Student: This site on a DUF5753 domain-containing protein from Actinomycetes is mostly strands with small or nonpolar side chains, plus some polar and charged groups. How does a nanobody grip such a surface?

The target sequence is: MGFNVTCTPGRDAAAGMVHITEELPALVVYLDPVNVAIQIPPQPGGAASLARFCRELARESLKLAEYLLGHDDGRHALGGQPDEQPAGSPDRQQQ

The starting nanobody is: QVQLQESGGGLVQAGGSLRLSCAASGSISSPIVMGWYRQAPGKLRELVAAILFDGETYYADSVKGRFTISRDNAKNTVYLQMNSLKAEDTAVYYCNANAFSDGRLGEYWGQGTQVTVSS

Here is the predicted structure of the unmutated complex.
């Protein structure tokens, strides 16, 4: 059994890789104020599993970031203008 | 600036005990990992013990059972209780921390404190 978390990260949220020891790397996600350390699963193949997860996380995090920047209507809108197809939309980029 | 300040080093007889302290100060979030490394003359610096923000601890095999690392997150302070000291524990002990400062993950080191175990 697991648990579910919904978090609204604080303004000081950040992420980075650390070495807890020389042999124990982790990805730290500081959600301000919540800390998460993502470590190598202890089962055989755990390092490969973590690597796969990290690649997926990077891909999906980038997608979210690009979506959020593309919907920055409050900074450019005059009276809440509808979103038109902006030049250079990221959804037309090859991965 | 982030600063680490060690204290508690000194001279002690074999079989004795010593407690090291290291306080982190400056514009940082609570440290993610804190730990102790040591370096004897002519040897490479080696990990002694590390402690994660949730209290999980890690030890070098050479000190397991004799040394205990702990931390006080409210004070951003890490401690190393060293019992049953041996001559081979003689070294400079360095405090180490990994923490976010100004939105970036950084690694910080203290200046070191000498521990000398006499036989």
């Amino acid at each position: 059994m697991g648990f579910n978390v919904t978090c609204t990260p604080g303004r000081d949220a950040a992420a980075g890789m650390v070495h807890i020891t020389e042999e124990l790397p982790a990805l730290v996600v500081y959600l301000d104020p919540v800390n998460v350390a993502i470590q190598i699963p202890p089962q055989p193949g755990g390092a490969a599993s973590l690597a796969r997860f990290c690649r997926e996380l990077a891909r999906e995090s980038l997608k979210l970031a690009e979506y959020l920047l593309g919907h920055d209507d409050g900074r450019h809108a005059l009276g809440g203008q509808p979103d038109e197809q902006p030049a250079g939309s990221p959804d037309r980029q090859q991965q | 600036q982030v600063q680490l300040q060690e204290s508690g080093g000194g001279l002690v007889q074999a079989g004795g005990s010593l407690r090291l302290s290291c306080a982190a100060s400056g514009s940082i979030s609570s440290p993610i990992v804190m730990g102790w490394y040591r370096q004897a003359p002519g040897k490479l610096r080696e990990l002694v013990a590390a402690i994660l923000f949730d209290g999980e601890t890690y030890y070098a095999d050479s000190v397991k059972g004799r040394f205990t690392i702990s931390r006080d997150n409210a004070k951003n302070t890490v401690y190393l209780q060293m019992n049953s000291l041996k001559a081979e524990d003689t070294a400079v002990y360095y405090c180490n921390a990994n923490a976010f400062s100004d939105g970036r993950l950084g690694e910080y080191w203290g200046q070191g404190t000498q521990v000398t175990v006499s036989s």

Tutor: It has to cover nonpolar surface while leaving any buried polar group a partner. All structures here are computed, and each effect reflects a model's assessment of the interface rather than a measurement. Numbering runs sequentially along each chain, without an antibody scheme. Each step changes the best design so far, which we call the template.

Student: How does the Gly103Arg variant bind compared with the starting template?

Tutor: It is predicted to bind more tightly. Gly103, in the binder's CDR3 loop, only grazes the target's Ala14. Arginine reaches the target's loop residue Asp12, lying against it and forming a salt bridge. That charge pairing probably explains the gain, and Arg103 joins the template.

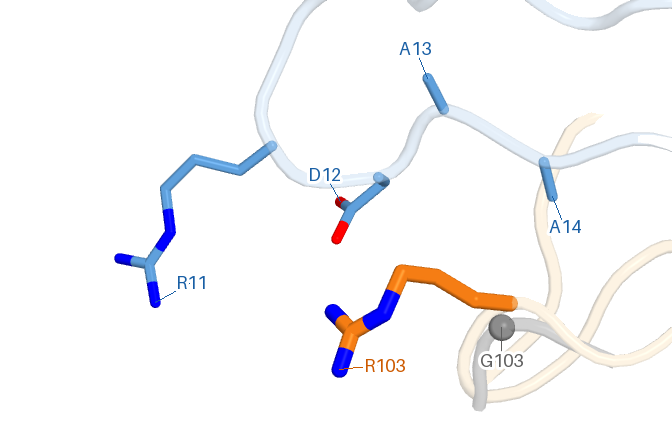
Gly103Arg beside target Arg11, Asp12, Ala13 and Ala14, with the old side chain gray, the new one orange and target residues blue. These views use one predicted model apiece and draw its polar contacts as dashes; the text follows the consensus of the predictions, so the two can differ.

Student: Is it a worse binder after Pro31Ile + Asp102Asn?

Tutor: No, it is predicted to bind better. Neither position, in CDR1 and CDR3 respectively, keeps a stable contact with the target before or after. Nearby, though, binder Ser30 now meets target Tyr30 and hydrogen bonds to Asn35, while binder Ile32 reaches Val18. Removing proline may let CDR1 settle differently, but the changes come together, so neither can take the credit. Both enter the template.

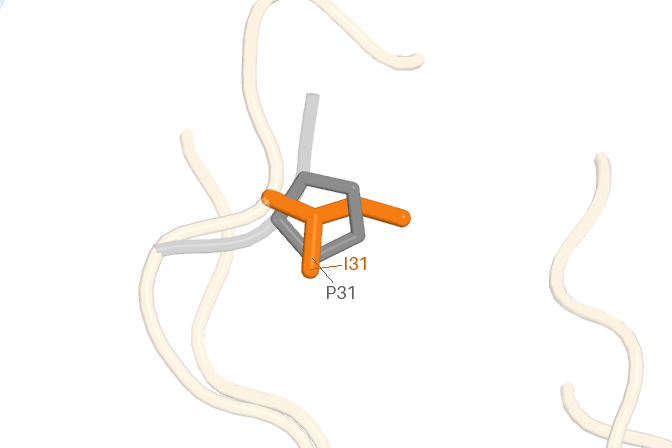
Pro31Ile, with no target residue close enough to be drawn.

Student: What's the effect of Ile32Ala?

Tutor: Neutral, by prediction. In CDR1, Ile32 touches the target's Val18 and Val28. Alanine keeps only Val28, but the binder's Val33 picks up Val18, which may compensate. The template keeps Ile32.

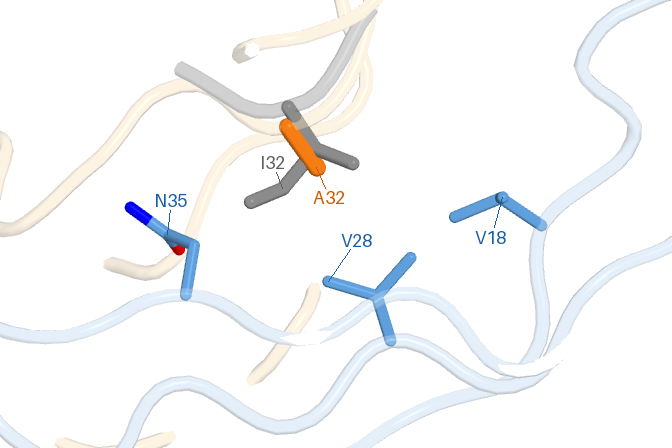
Ile32Ala with target Val18, Val28 and Asn35.

Student: Briefly: Ser30Asn + Phe100Arg and binding?

Tutor: They impair it greatly in the model. Binder Asn30 still meets target Tyr30 but lacks serine's hydrogen bond to Asn35. In CDR3, Phe100 lies across the target's Ala14, Ala15, Val28 and Tyr30. Arginine keeps the alanines and bonds to the Ala15 backbone, but leaves Val28 and Tyr30. Binder Ser29 also loses Tyr30, and Leu105 loses Met17. A charge plausibly suits this nonpolar patch poorly, though either change could contribute.

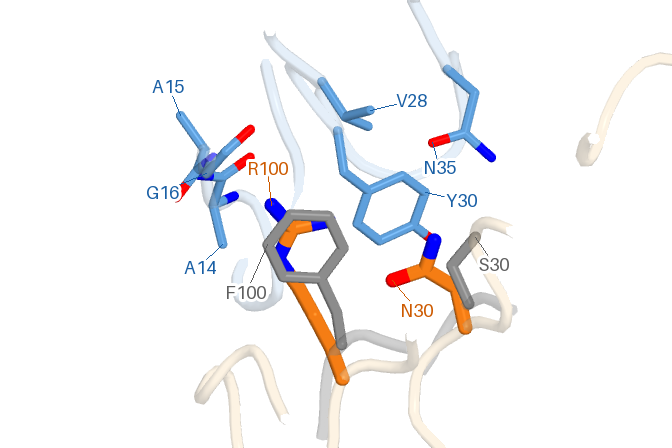
Ser30Asn + Phe100Arg with target Ala14, Ala15, Val28, Tyr30 and Asn35.

Student: How does binding shift, if at all, with Phe100Tyr?

Tutor: The prediction shifts downward. Tyrosine retains the target's Ala14, Ala15 and Tyr30 and hydrogen bonds to the backbone of Gly16 and Val28, but gives up phenylalanine's nonpolar contact with Val28. The new bonds apparently don't repay that loss and the cost of taking a hydroxyl out of water.

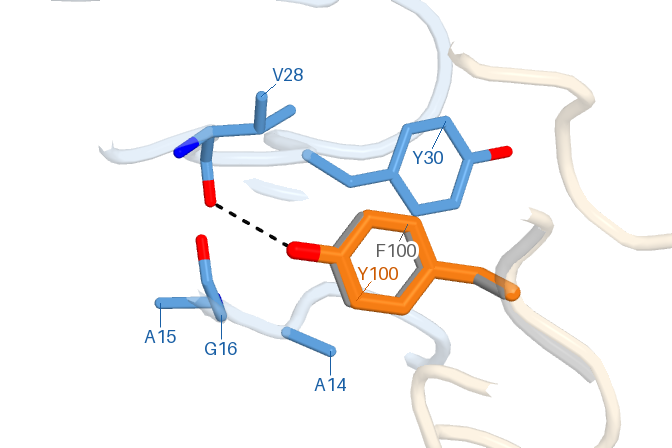
Phe100Tyr, with the old binder laid onto the new pose, near target Ala14, Ala15, Gly16, Val28 and Tyr30.

Student: How does Val33Ile compare with the template?

Tutor: It is expected to bind about as the template does. Val33 in CDR1 rests against the target's Ile20. The longer isoleucine also reaches Val18, but binder Ile32 loses that contact, so the neighbours seem merely to trade it. Val33 stays.

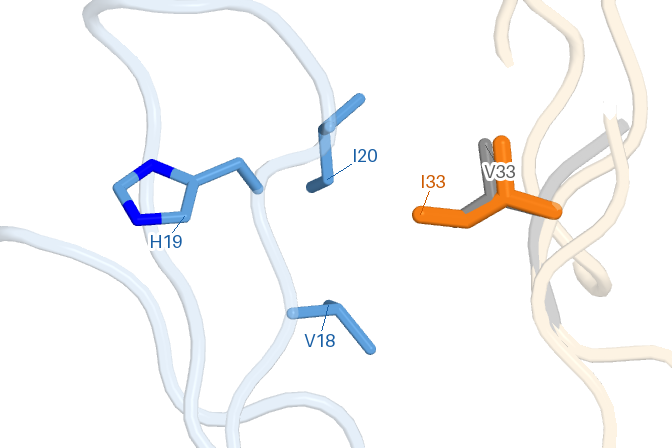
Val33Ile with target Val18, His19 and Ile20.

Student: Does Phe53Met + Tyr58His make a worse binder?

Tutor: Yes, it is predicted to bind worse. Both positions are in CDR2. Methionine touches the target's Asn35, Val36 and Ala37, as Phe53 does, and histidine touches Ile20, Thr21 and Leu24, as Tyr58 does. With the same partners, the contacts don't explain the loss. The large rings may simply cover these strands better.

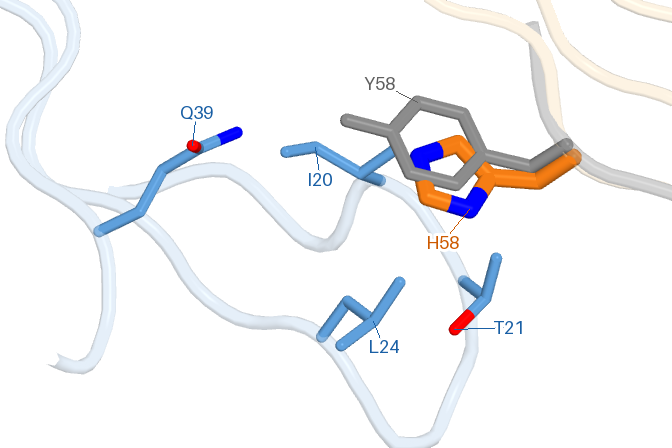
Tyr58His with target Ile20, Thr21, Leu24 and Gln39.

Student: What is the effect of Phe100Pro?

Tutor: Negative, as modelled. Of phenylalanine's target partners, proline keeps only Tyr30. Binder Leu105 takes up Ala14 and Ala15 but loses Met17, and Ile32 loses Val18. Binder Ser29 gains a hydrogen bond to Asp12, while Arg103 loses its salt bridge there. Proline's short, constrained ring probably both underfills the patch and reshapes CDR3.

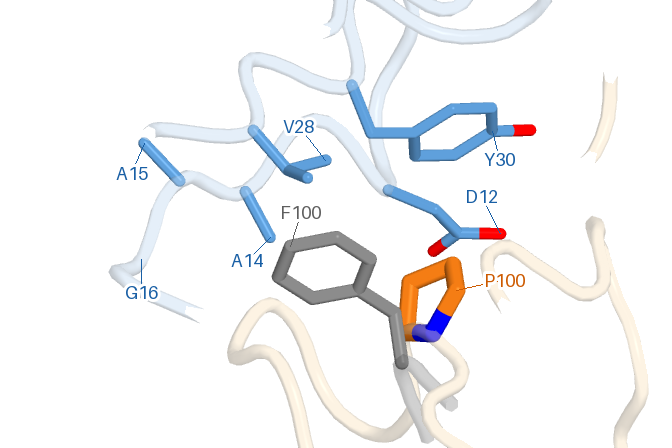
Phe100Pro with target Asp12, Ala14, Ala15, Val28 and Tyr30.

Student: What do Tyr58Met + Asn98Phe do to binding?

Tutor: They impair predicted binding. Methionine keeps tyrosine's contacts with target Ile20, Thr21 and Leu24. In CDR3, Asn98 touches target Val18, and phenylalanine adds His19. The contacts offer no reason for the decline, and either change may be responsible. Touching more residues need not mean fitting better.

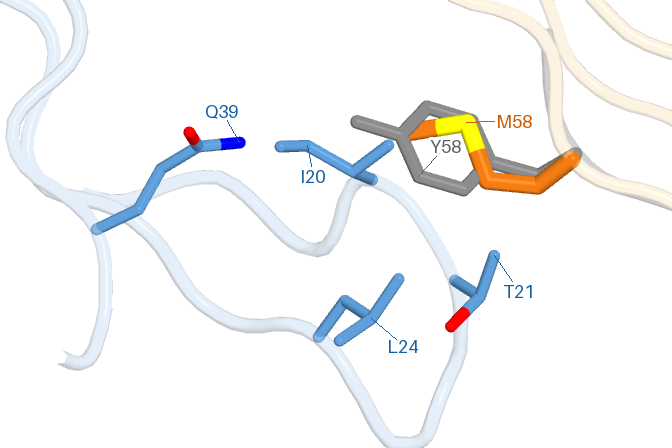
Tyr58Met with target Ile20, Thr21, Leu24 and Gln39.

Student: Does binding shift with Phe53Val + Leu105Phe?

Tutor: It shifts far downward in the prediction. Valine only brushes the target's Asn35 and loses Val36 and Ala37. In CDR3, Leu105 lies along target Gly16, Met17 and Val18, and phenylalanine adds Val28. Elsewhere, binder Ile32 trades Val18 for Asn35, Val33 gains Val18, and Arg103 meets Arg11. Uncovering the strand beneath position 53 is a plausible cause, although crowding at 105 could matter too.

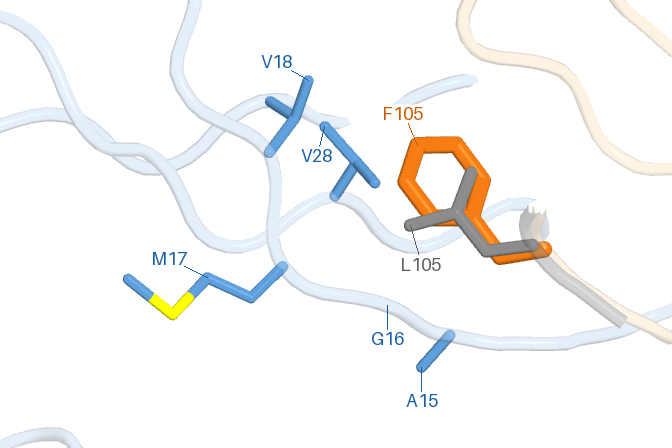
Leu105Phe with target Gly16, Met17, Val18 and Val28.

Student: How does the Leu105Pro variant bind relative to the template?

Tutor: More weakly, the model predicts. Proline holds target Gly16 but loses Met17 and Val18. Binder Phe100 gains Gly16, yet Ser29 slips off Tyr30 and the salt bridge from Arg103 to Asp12 disappears. Proline seems to shorten the reach here and disturb the surrounding loop.

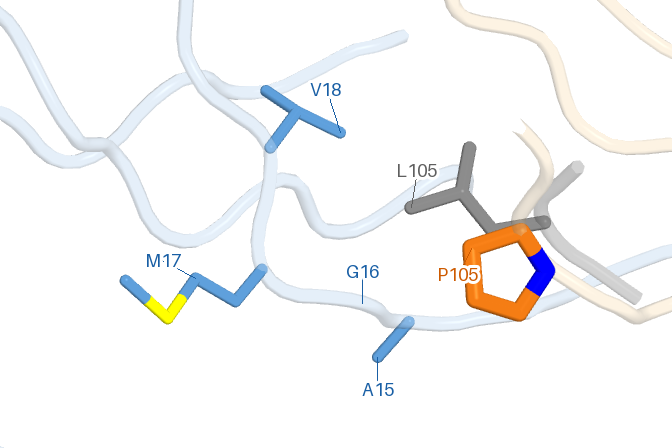
Leu105Pro with target Ala15, Gly16, Met17 and Val18.

Student: Is the binder worse after Phe100Leu?

Tutor: Yes, its computed binding is worse. Leucine keeps target Tyr30 but loses Ala14, Ala15 and Val28, and binder Leu105 loses Met17. Being nonpolar is apparently not enough: spanning this patch seems to take phenylalanine's broad, flat ring.

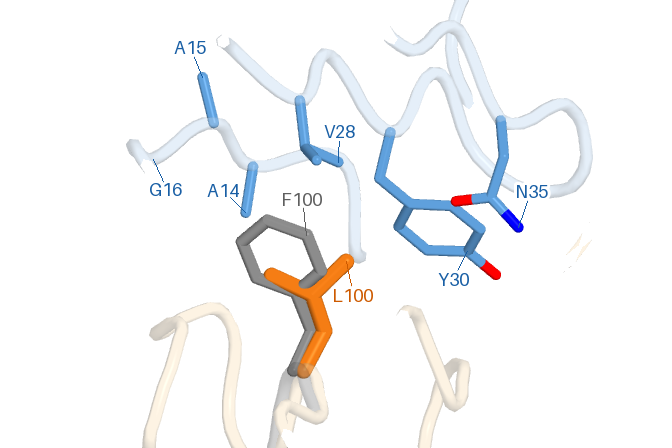
Phe100Leu with target Ala14, Ala15, Val28 and Tyr30.

Student: And the effect of Tyr58His + Phe100Leu?

Tutor: Negative, according to the prediction. Histidine keeps target Ile20, Thr21 and Leu24, while Leu100 again holds only Tyr30 and binder Leu105 loses Met17. Phe100Leu is unfavorable alone, so this step says little about histidine.

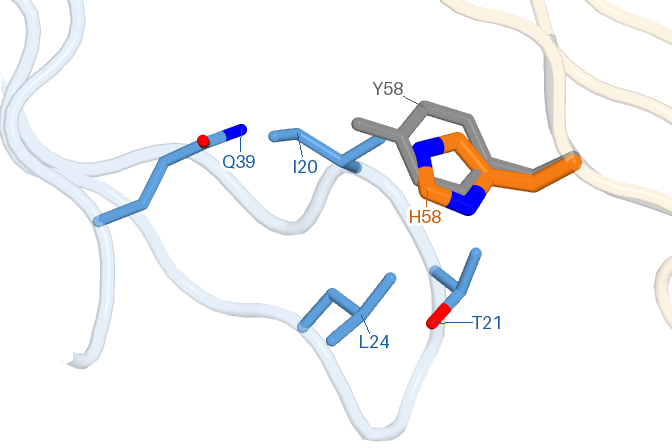
Tyr58His with target Ile20, Thr21, Leu24 and Gln39.

Student: Briefly, Phe100Tyr + Leu105Gly and binding?

Tutor: Predicted binding is severely impaired. Tyr100 again exchanges nonpolar contact with target Val28 for backbone hydrogen bonds. Glycine, having no side chain, loses leucine's hold on Gly16, Met17 and Val18. The drop exceeds that of Phe100Tyr alone, which suggests that Leu105 contributes in its own right.

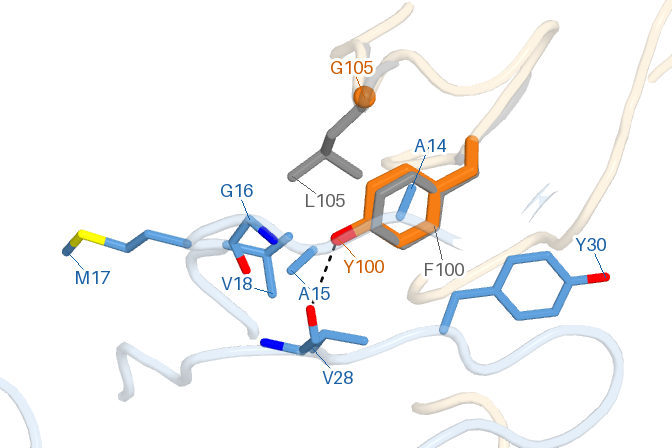
Phe100Tyr + Leu105Gly with target Ala14, Ala15, Gly16, Met17, Val18, Val28 and Tyr30.

Student: Which way, if any, does binding move with Tyr58Lys + Phe100Tyr?

Tutor: Sharply downward, as computed. Tyr100 behaves as before. Lysine keeps target Thr21 and Leu24 but loses Ile20, while binder Glu56 gains a hydrogen bond to Gln39. This too is worse than Phe100Tyr alone, so lysine probably adds a cost, perhaps because a flexible, charged chain covers Ile20 poorly.

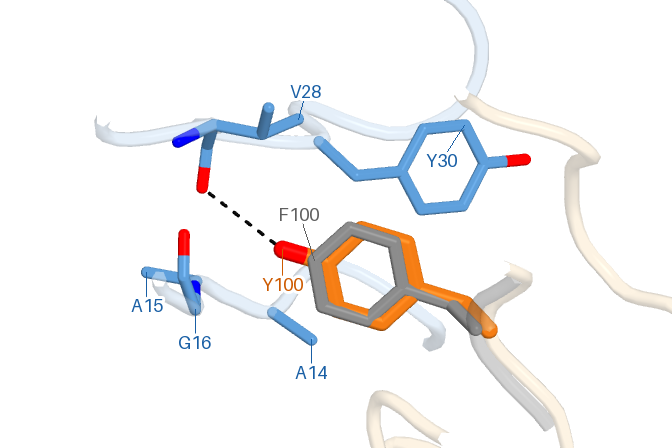
Phe100Tyr, with the old binder laid onto the new pose, beside target Ala14, Ala15, Gly16, Val28 and Tyr30.

Student: How does Leu105Ile bind compared with the template?

Tutor: Much the same, by prediction. Isoleucine keeps target Gly16 and Val18 while losing Met17, and binder Phe100 gains Gly16. Set beside proline and glycine, this suggests that a nonpolar side chain reaching Val18 matters more than touching Met17. The template keeps Leu105.

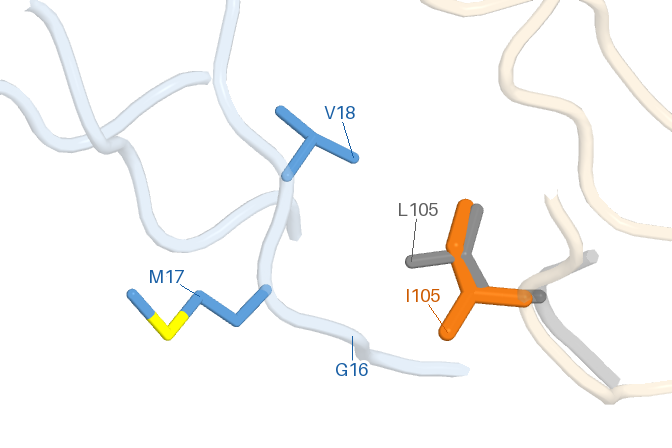
Leu105Ile with target Gly16, Met17 and Val18.

Student: Is it a worse binder with Ser29Gly + Tyr58Arg?

Tutor: Yes, it is expected to bind worse. In CDR1, glycine preserves Ser29's backbone hydrogen bond to target Tyr30 but loses the close fit against it. Arginine, like lysine, keeps Thr21 and Leu24 and loses Ile20. Either loss could explain the result.

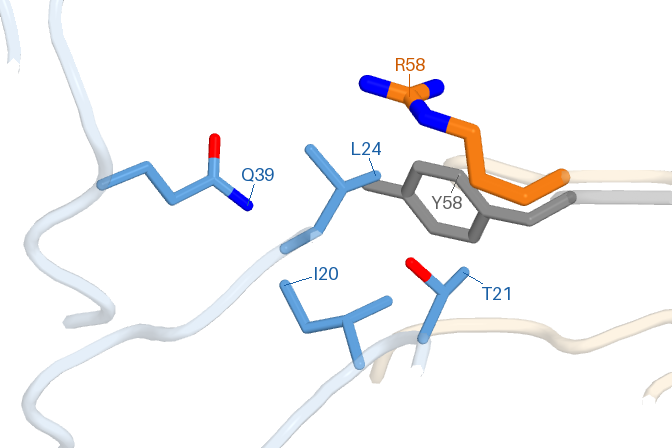
Tyr58Arg with target Ile20, Thr21, Leu24 and Gln39.

Student: Which design comes out best overall?

Tutor: The template carrying Pro31Ile + Asp102Asn + Gly103Arg. It is predicted to bind far better than the start, though its modelled interface is only moderately certain.

Its sequence is: QVQLQESGGGLVQAGGSLRLSCAASGSISSIIVMGWYRQAPGKLRELVAAILFDGETYYADSVKGRFTISRDNAKNTVYLQMNSLKAEDTAVYYCNANAFSNRRLGEYWGQGTQVTVSS

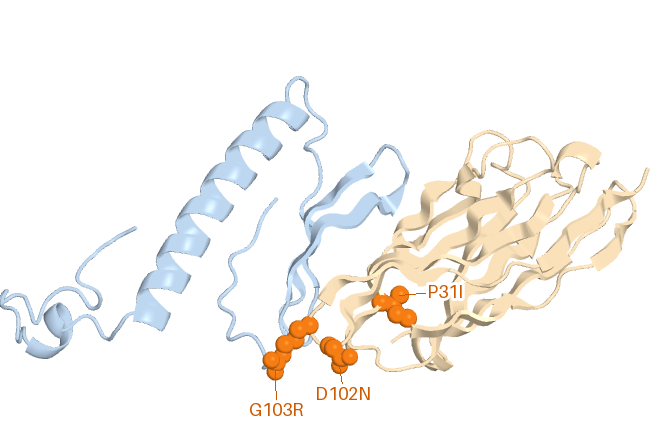
The final complex, with the target pale blue, the binder pale orange and side chains that differ from the start as orange spheres.

Student: So what does this target want from a binder?

Tutor: The predictions favor nonpolar cover across its strands, with a salt bridge at the neighbouring loop. They prefer binder Phe100 over target Ala14, Ala15, Val28 and Tyr30, leucine or isoleucine at 105 against Gly16 and Val18, and Arg103 paired with Asp12. They also support keeping the aromatic Phe53 over Asn35, Val36 and Ala37, and Tyr58 over Ile20, Thr21 and Leu24, although those positions change only alongside others.

Binder Ile31 and Asn102 are favored as a pair, with Ser29 and Ser30 lying against target Tyr30. Position 32 tolerates alanine, and 33 tolerates isoleucine. The predictions argue against a smaller or more polar side chain at 100, proline or glycine at 105 and, less certainly, a small residue at 53 or a positive charge at 58.